# Designing a Minibinder Against the Loop Surface of Azurin

Azurin is a small bacterial copper protein that carries electrons. The site considered here poses a mixed chemical problem. It is built almost entirely from loops, and its greasy side chains (Met50, Ile79, Met80, Phe147, Pro148, Ile153) sit among polar ones (Asp48, Gln49, Asn55, His150, Ser152). A binder has to cover the greasy patches while giving the polar groups and exposed backbone something to bond with.

Target, azurin: MTIFNIITINSFLSGLIISLNSLIFSDFNFDSFSKNVDEIKIEVISNDQMEFIPNMLLVNAGQKIVLTLKHTGKLDKSIMGHNLVLLKKGTSIEKFGQAALTFSQNDYIPTNSNAIIAYTDLIGGGESSTITFDAPEKGIYDFICSFPGHWSIMKGKLIVK

The binder is a helical miniprotein of 63 residues. In the starting model, the first helix supplies Ala6, Ile10, Ala13 and Leu14, which lie along the target's greasy surface. Ile2 sits in the loop before that helix and Asn17 in the loop after it. The second helix adds His24, Gln27 and Arg31.

Starting binder: VIPFSAFEAIYEALKKNPKATKSHIEQLRKRLEADRNDPEFLRRLREEGKTEKDVEELLKKLQ

The two are predicted to dock like this:
């Protein structure tokens, strides 16, 4: 092998090592900084009885909320579908629920509403949906299931202190 | 519109829910009355093997 072949091989190997270190360093730094944000994990159970359990949630202003809705029932989404829809302060649940009726093609989430802070997927029995959002300002907020016929009984409160 | 079987499931859930009131039953009845003549509701009713008599039976339970 000539001197030129030895130099080329070493340069190629050095380039590969630098590239791998850059990938590891980038992933590690991003994940490390992301995990230092104040975060609360919340699980809400829903079921074939149209309940949210718990139906009262408590968080602090400035927290990042990781909310998982689980459906522990057996009925499918088309029959007993559940979402969790967090509403802005002062939103009329009745007016919002009535408006949601016309959005069956969007899982009963109105696309023209500015009243929604966050919402999960519509899920059926045995399914889960996880969302991440920033806690809104201090106050008390309603959350509902927007599936037709559910919102009048299937509701809860988020308290941000 | 939701199918007739979804109305049946809501009724069964309300029967078992200790927070359920006569107002919840009445709201379900009003929703079924509003939807019962919708063409999509009727199409799905036939697909479920149900008739207008089945709808009337549920409406009686919701009174």

Both the structures and the binding outcomes described here are predictions computed from models of the target and binder together; nothing was measured. Each candidate is compared with the reference, meaning the best design so far, and takes its place only if it comes out ahead.

## I2L + I10L + K19D

The first candidate combined three replacements: two isoleucines became leucine, and a loop lysine became aspartate. It scored far below the reference, so the starting design stayed in place.

In the reference, the binder's Ile2 rested against the target's Phe147 and Pro148, and Ile10 sat over Met50, Gly149 and His150. Lys19 came only lightly near Asn55 and Ile153. With the replacements, the model gave no trustworthy placement for the binder. Leucine is as greasy as isoleucine but branches differently, so a poorer fit is one possible reason. The reversed charge at position 19 is another, and the three were not separated.

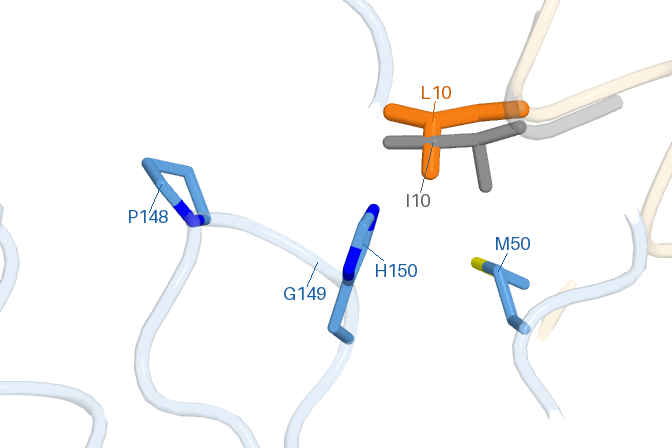
Close-up of I10L with the target's Met50, Pro148, Gly149 and His150; the old side chain is gray, the new one orange and the target's residues blue. These views use one predicted model apiece and draw its polar contacts as dashes; the description keeps to bonds found in a majority of the models.

## K16V

Here a single lysine near the end of the first helix became valine. Predicted binding was much weaker than the reference's, and the starting design was kept.

Lys16 had only a slight contact with the target's Gln49, and the variant had no reliable pose to compare. Valine removes a positive charge and puts a greasy side chain beside a polar neighbour, which may be unfavorable. Even so, so faint a contact does not explain so large a drop.

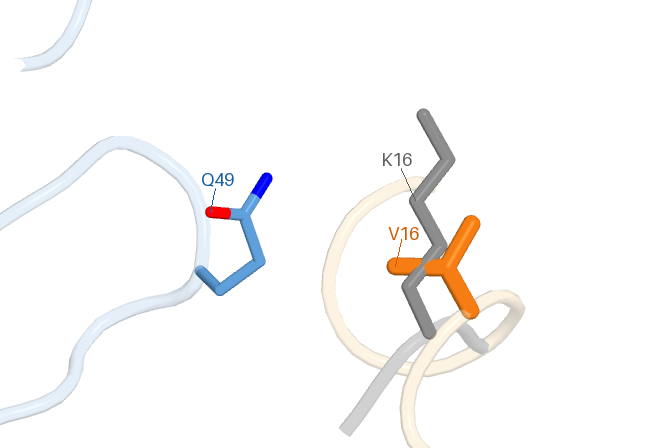
Close-up of K16V beside the target's Gln49, with the variant laid onto the earlier design's pose.

## S5W

This candidate replaced a small serine at the start of the first helix with tryptophan, the largest side chain available. It came out far behind in the prediction, leaving the reference unchanged.

Ser5 had sat at the edge of the interface, just within reach of the target's Ile79. Once tryptophan was there, the model could no longer place the binder with any certainty. The likeliest reason is size: a bulky aromatic ring needs room that a serine never used.

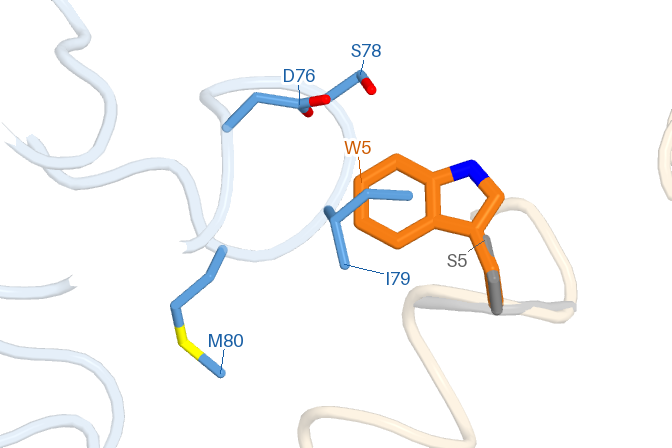
Close-up of S5W near the target's Asp76, Ser78, Ile79 and Met80, with the variant laid onto the earlier design's pose.

## A13L

Next, Ala13 in the first helix became leucine, a larger and greasier residue. The candidate scored far below the reference, which remained the starting design.

Ala13 lay directly against the target's Gln49 and Met50. More greasy surface might seem welcome beside a methionine, yet the modelled complex lost its dependable pose. The contact was already close, so the inference is that the extra bulk had nowhere to go.

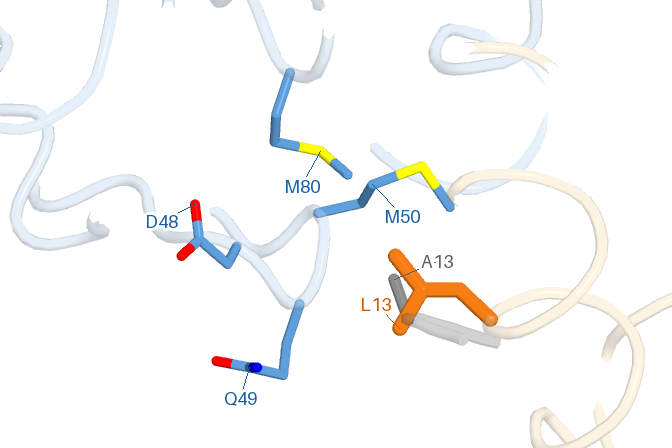
Close-up of A13L with the target's Asp48, Gln49, Met50 and Met80.

## R31S

In this candidate, Arg31 on the second helix was cut back to serine. Its score landed far above the reference, and the serine version became the new reference.

The contacts do not account for this gain. Arg31 had formed a hydrogen bond to the target's Gln98, and Ser31 made no lasting contact at all. The hydrogen bond from the binder's Asn17 to the backbone of Gln49 disappeared too. On paper the interface became poorer while the prediction improved greatly, so the cause may lie outside the listed contacts.

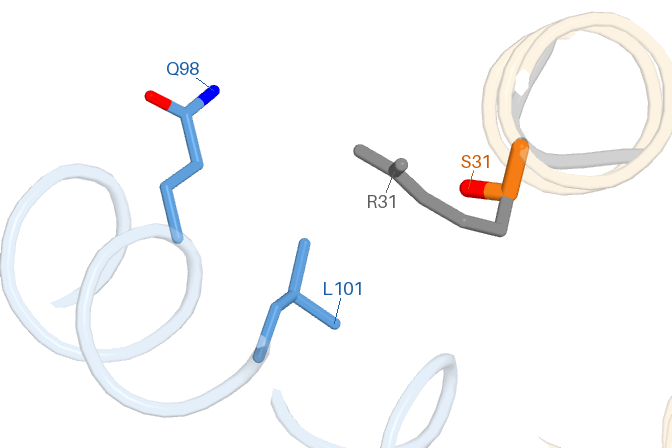
Close-up of R31S with the target's Gln98 and Leu101.

## I2M + P3S + L14W

Three replacements came together on the serine-31 reference: two in the leading loop, and a leucine-to-tryptophan change in the first helix. The modelled interaction became far weaker, and the reference held.

Ile2 had covered the target's Phe147 and Pro148, Pro3 had grazed Ser78 and Ile79, and Leu14 had filled the space between Met50 and Ile153. None of these contacts could be traced in the variant, whose pose was unreliable. Tryptophan is much larger than leucine and may have been too big for that space, but the loop changes could also have contributed.

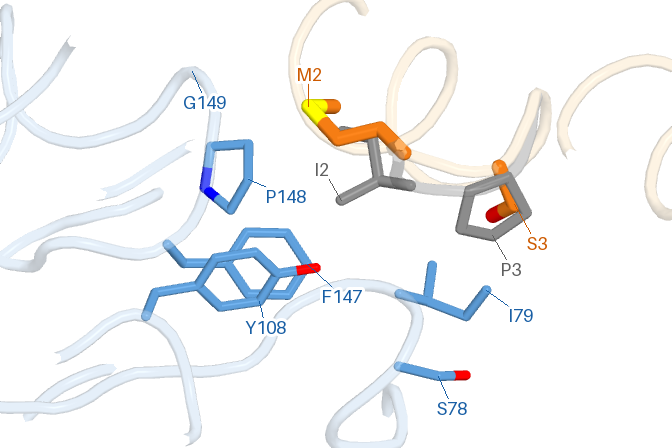
Close-up of I2M and P3S with the target's Ser78, Ile79, Tyr108, Phe147, Pro148 and Gly149, the variant laid onto the earlier design's pose.

## A6G + L14I + K19S

This set trimmed or reshaped three contact residues: Ala6 to glycine, Leu14 to isoleucine and Lys19 to serine. Predicted binding fell far below that of the reference, which was retained.

This time the interface could be followed. Gly6 kept only a trace of Ala6's contact with the target's Ile79. Ile14 still reached Ile153 but let go of Met50. Ser19 lost the light touch of Lys19 on Asn55 and Ile153, and neighbouring Asn17 also came away from Ile153. A thinner greasy contact is a reasonable explanation, though the share of each replacement is unknown.

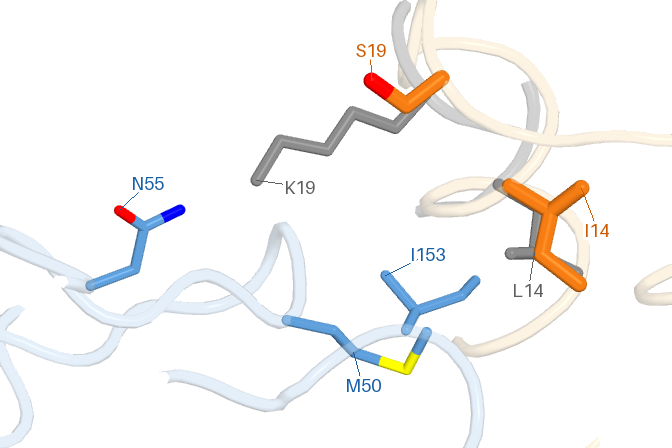
Close-up of L14I and K19S with the target's Met50, Asn55 and Ile153.

## F7M + S31R + A34K

Another trio changed Phe7 in the first helix to methionine, returned position 31 to arginine, and turned Ala34 in the second helix into lysine. This candidate scored above the reference, a plain improvement, and all three replacements were carried forward.

Neither position 7 nor position 34 touched the target, before or after. Arg31 came back without its former bond to Gln98 and only skimmed Leu101. The clearest gain was elsewhere: Asn17 again formed a hydrogen bond to the backbone of the target's Gln49. That regained bond may have helped, but no single replacement can be given the credit.

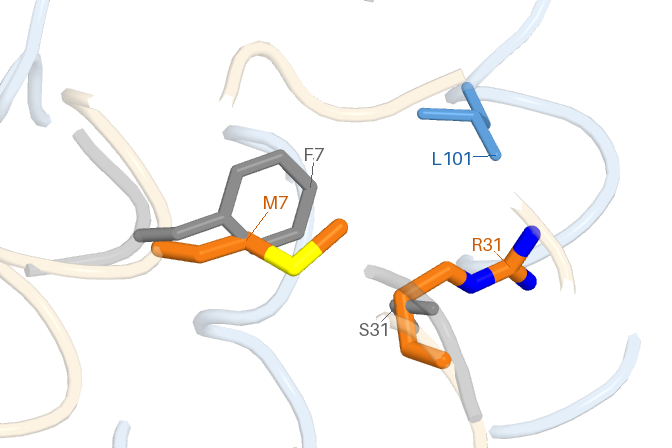
Close-up of S31R and F7M with the target's Leu101.

## A13V

With the new reference in place, Ala13 was replaced by valine, a smaller step up in size than leucine. The candidate ranked far below the reference, which did not change.

Ala13 still lay against the target's Gln49 and Met50, and the valine variant had no pose worth trusting. As with leucine, the simplest inference is crowding: even a modest increase in bulk seems too much at this close contact.

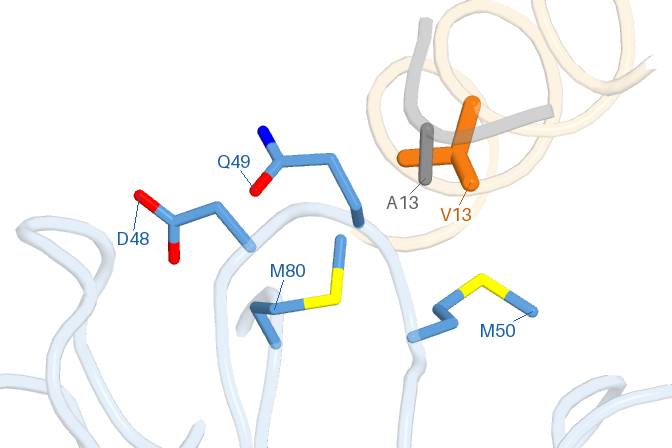
Close-up of A13V with the target's Asp48, Gln49, Met50 and Met80.

## H24D + R31A + K53E

This candidate swapped His24 for aspartate and Arg31 for alanine on the second helix, and Lys53 for glutamate on the fourth. It finished far behind in the prediction, and the reference stayed.

In the reference, the His24 side chain bonded to the backbone of the target's Ser152 and lay against both Ser152 and Ile153. Asp24 kept only a faint contact with Ile153. The hydrogen bond from Gln27 to Ser152 vanished as well, and so did Arg31's light touch on Leu101. Lys53 was away from the target throughout. Aspartate is smaller than histidine and lacks its aromatic ring, which may explain the lost contact, although three changes were made at once.

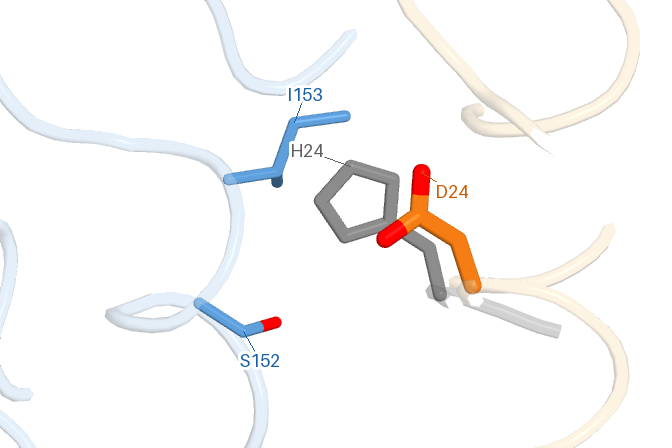
Close-up of H24D with the target's Ser152 and Ile153.

## Q27R

A single replacement turned Gln27, in the second helix, into arginine. Predicted binding was much weaker, and the reference kept its glutamine.

Gln27 had formed a hydrogen bond to the target's Ser152. Arginine can also form hydrogen bonds, but it is longer and positively charged, and the model found no convincing pose for it. The extra length or charge probably does not suit the space that glutamine occupied.

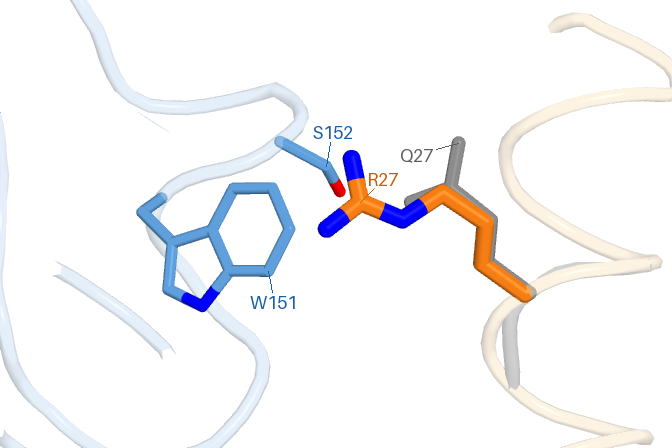
Close-up of Q27R with the target's Trp151 and Ser152, the variant laid onto the earlier design's pose.

## V1T

Here the first residue of the chain, Val1, became threonine. The score was about level with the reference, so the existing design was kept.

Neither side chain made steady contact with the target. Valine and threonine are also similar in size, so a neutral result fits what the model shows.

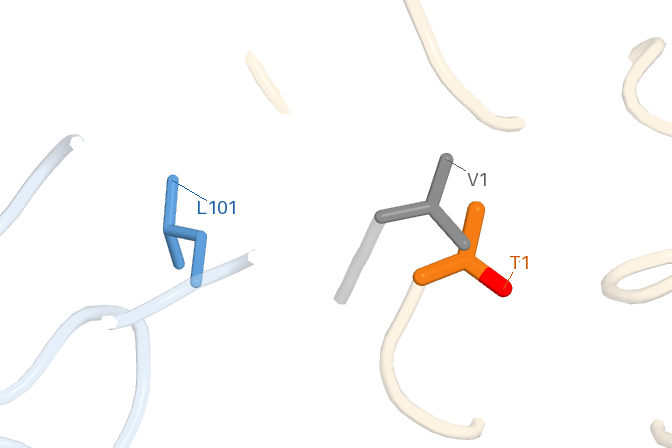
Close-up of V1T with the target's Leu101.

## P18A + H24E + R31Q

This candidate changed a loop proline to alanine, His24 to glutamate and Arg31 to glutamine. The modelled interaction became far weaker, and nothing was carried forward.

The binder also settled in a different pose. Glu24 now lay against the target's Pro148 and no longer engaged Ser152 and Ile153. Gln31 made slight contact with Leu75 and Ile79, while Ala18 lost the small contact Pro18 had with Glu51. Putting a negative charge in place of histidine's ring may have weakened the original anchor, but the shared changes leave this uncertain.

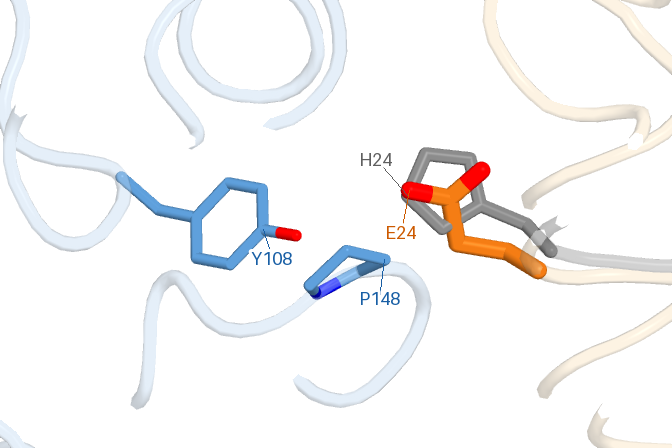
Close-up of H24E with the target's Tyr108 and Pro148, the old binder laid onto the new pose.

## A13L, on the Newer Reference

The alanine-to-leucine replacement at position 13 was tested again, now alongside Met7, Arg31 and Lys34. It once more scored far below the reference, which was unchanged.

Ala13 had kept its place against the target's Gln49 and Met50, and leucine again left the model without a dependable pose. The repeat suggests that the limit on size at this position does not depend on the changes made since the first attempt.

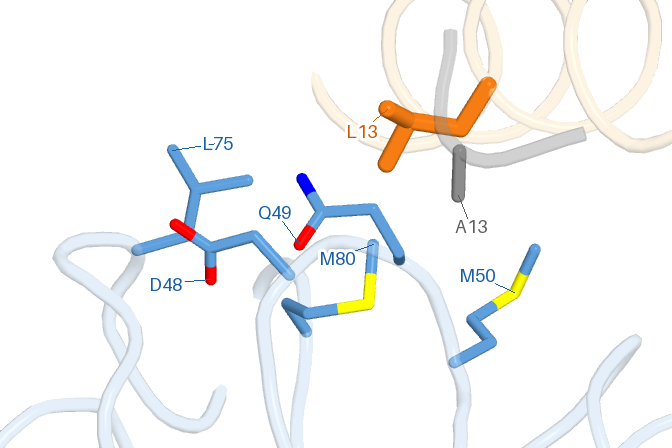
Close-up of A13L with the target's Asp48, Gln49, Met50, Leu75 and Met80.

## I10V + K16L + N17D

Three neighbouring replacements were combined at the end of the first helix and in the loop after it. The candidate came out far behind in the prediction, and the reference remained.

Ile10 had covered the target's Met50, Gly149 and His150. Lys16 had brushed Gln49, and Asn17 had bonded to the Gln49 backbone while resting on Ile153. No reliable pose showed what became of these contacts. Asp17 brings a negative charge close to a stretch of target that includes Asp48 and Glu51, so repulsion is plausible, but the other two changes may matter as much.

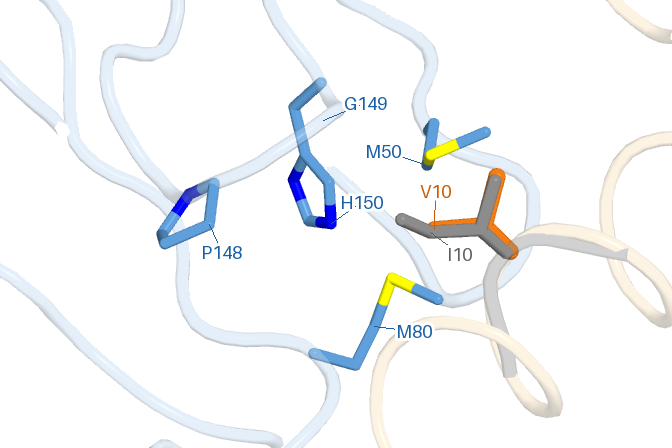
Close-up of I10V with the target's Met50, Met80, Pro148, Gly149 and His150, the variant laid onto the earlier design's pose.

## A9V + K19H + H24S

This set enlarged Ala9 to valine, changed Lys19 to histidine and reduced His24 to serine. Its score fell far below the reference, so the design stayed as it was.

Ala9 had made light contact with the target's Leu75, Ile79 and Met80. Lys19 by now rested firmly on Ile153, and His24 held Ser152 and Ile153. The variant's pose was too uncertain to show what replaced them. Serine is polar but far smaller than histidine, so it probably could not cover the same surface. The other two changes cloud that reading.

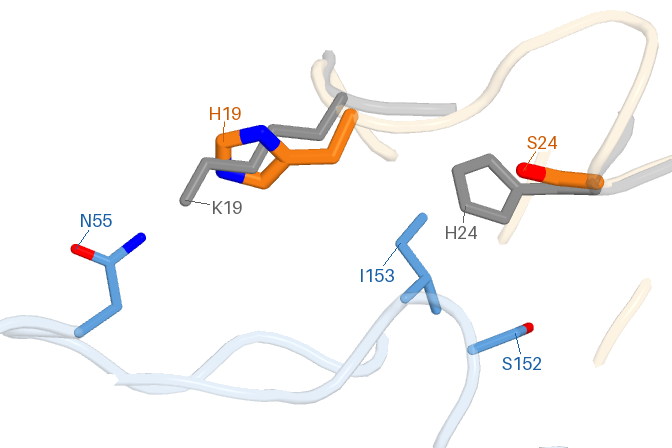
Close-up of H24S and K19H with the target's Asn55, Ser152 and Ile153, the variant laid onto the earlier design's pose.

## V1I + S5N + L14D

This candidate paired two mild changes, Val1 to isoleucine and Ser5 to asparagine, with a sharp one, Leu14 to aspartate. Predicted binding was far weaker than the reference's, and the reference was kept.

Val1 had no steady target contact and Ser5 only a slight one with Ile79. Leu14 was in the thick of the interface, against Met50 and Ile153, and the variant had no trustworthy pose. A charged side chain between two greasy target residues is the most likely problem, though the replacements were not tested apart.

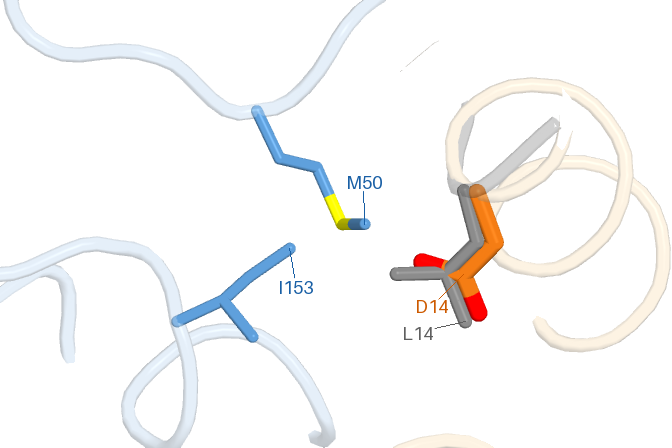
Close-up of L14D with the target's Met50 and Ile153.

## The Best Design

The overall best is the candidate that introduced F7M + S31R + A34K. Because position 31 returned to arginine, it differs from the starting design only by Met7 and Lys34, yet it scored far above it. Neither residue touches the target, so the contacts do not explain the gain.

Best design: VIPFSAMEAIYEALKKNPKATKSHIEQLRKRLEKDRNDPEFLRRLREEGKTEKDVEELLKKLQ

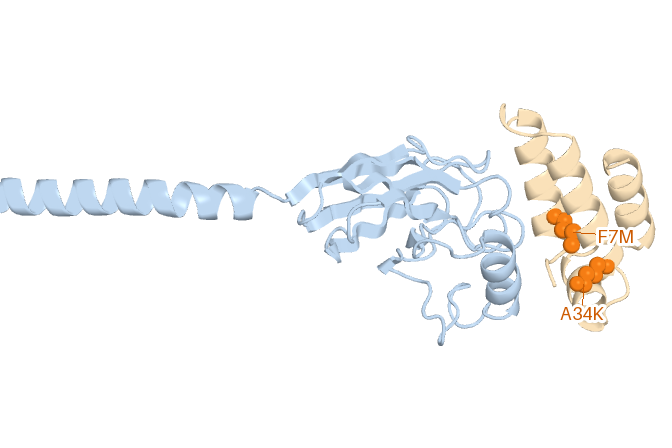
The whole final complex, with the target in pale blue, the binder in pale orange and the side chains that differ from the start as orange spheres.

## What This Target Wants From a Binder

The predictions favor a first helix with a greasy, closely fitted face. The clearest lesson is at position 13, where a small alanine is preferred against the target's Gln49 and Met50: valine and leucine each failed alone. Leucine is favored at 14, between Met50 and Ile153, since isoleucine, tryptophan and aspartate all appeared in losing sets. Isoleucine at 10 and 2 and alanine at 6 look suitable too, but their alternatives were only tried in combination.

Around this greasy core, the predictions favor specific polar partners. Gln27 suits Ser152 better than arginine does. His24 appears valuable for bonding to the Ser152 backbone and covering Ile153, as aspartate, glutamate and serine all came with large losses, though never alone. Asn17 looks useful for the Gln49 backbone, with similar doubt about aspartate. Lysine is favored over valine at 16 and seems preferable at 19.

What to avoid, then, is added bulk at tight contacts, such as tryptophan at 5 or anything larger than alanine at 13, and probably acidic side chains at 14, 17 and 24. Position 1 tolerates threonine. Position 31 gives no simple rule, because serine and arginine each appeared in an improved design. Finally, contacts are not the whole story: the best design's only differences from the start lie away from the target, and why they help in the prediction remains open.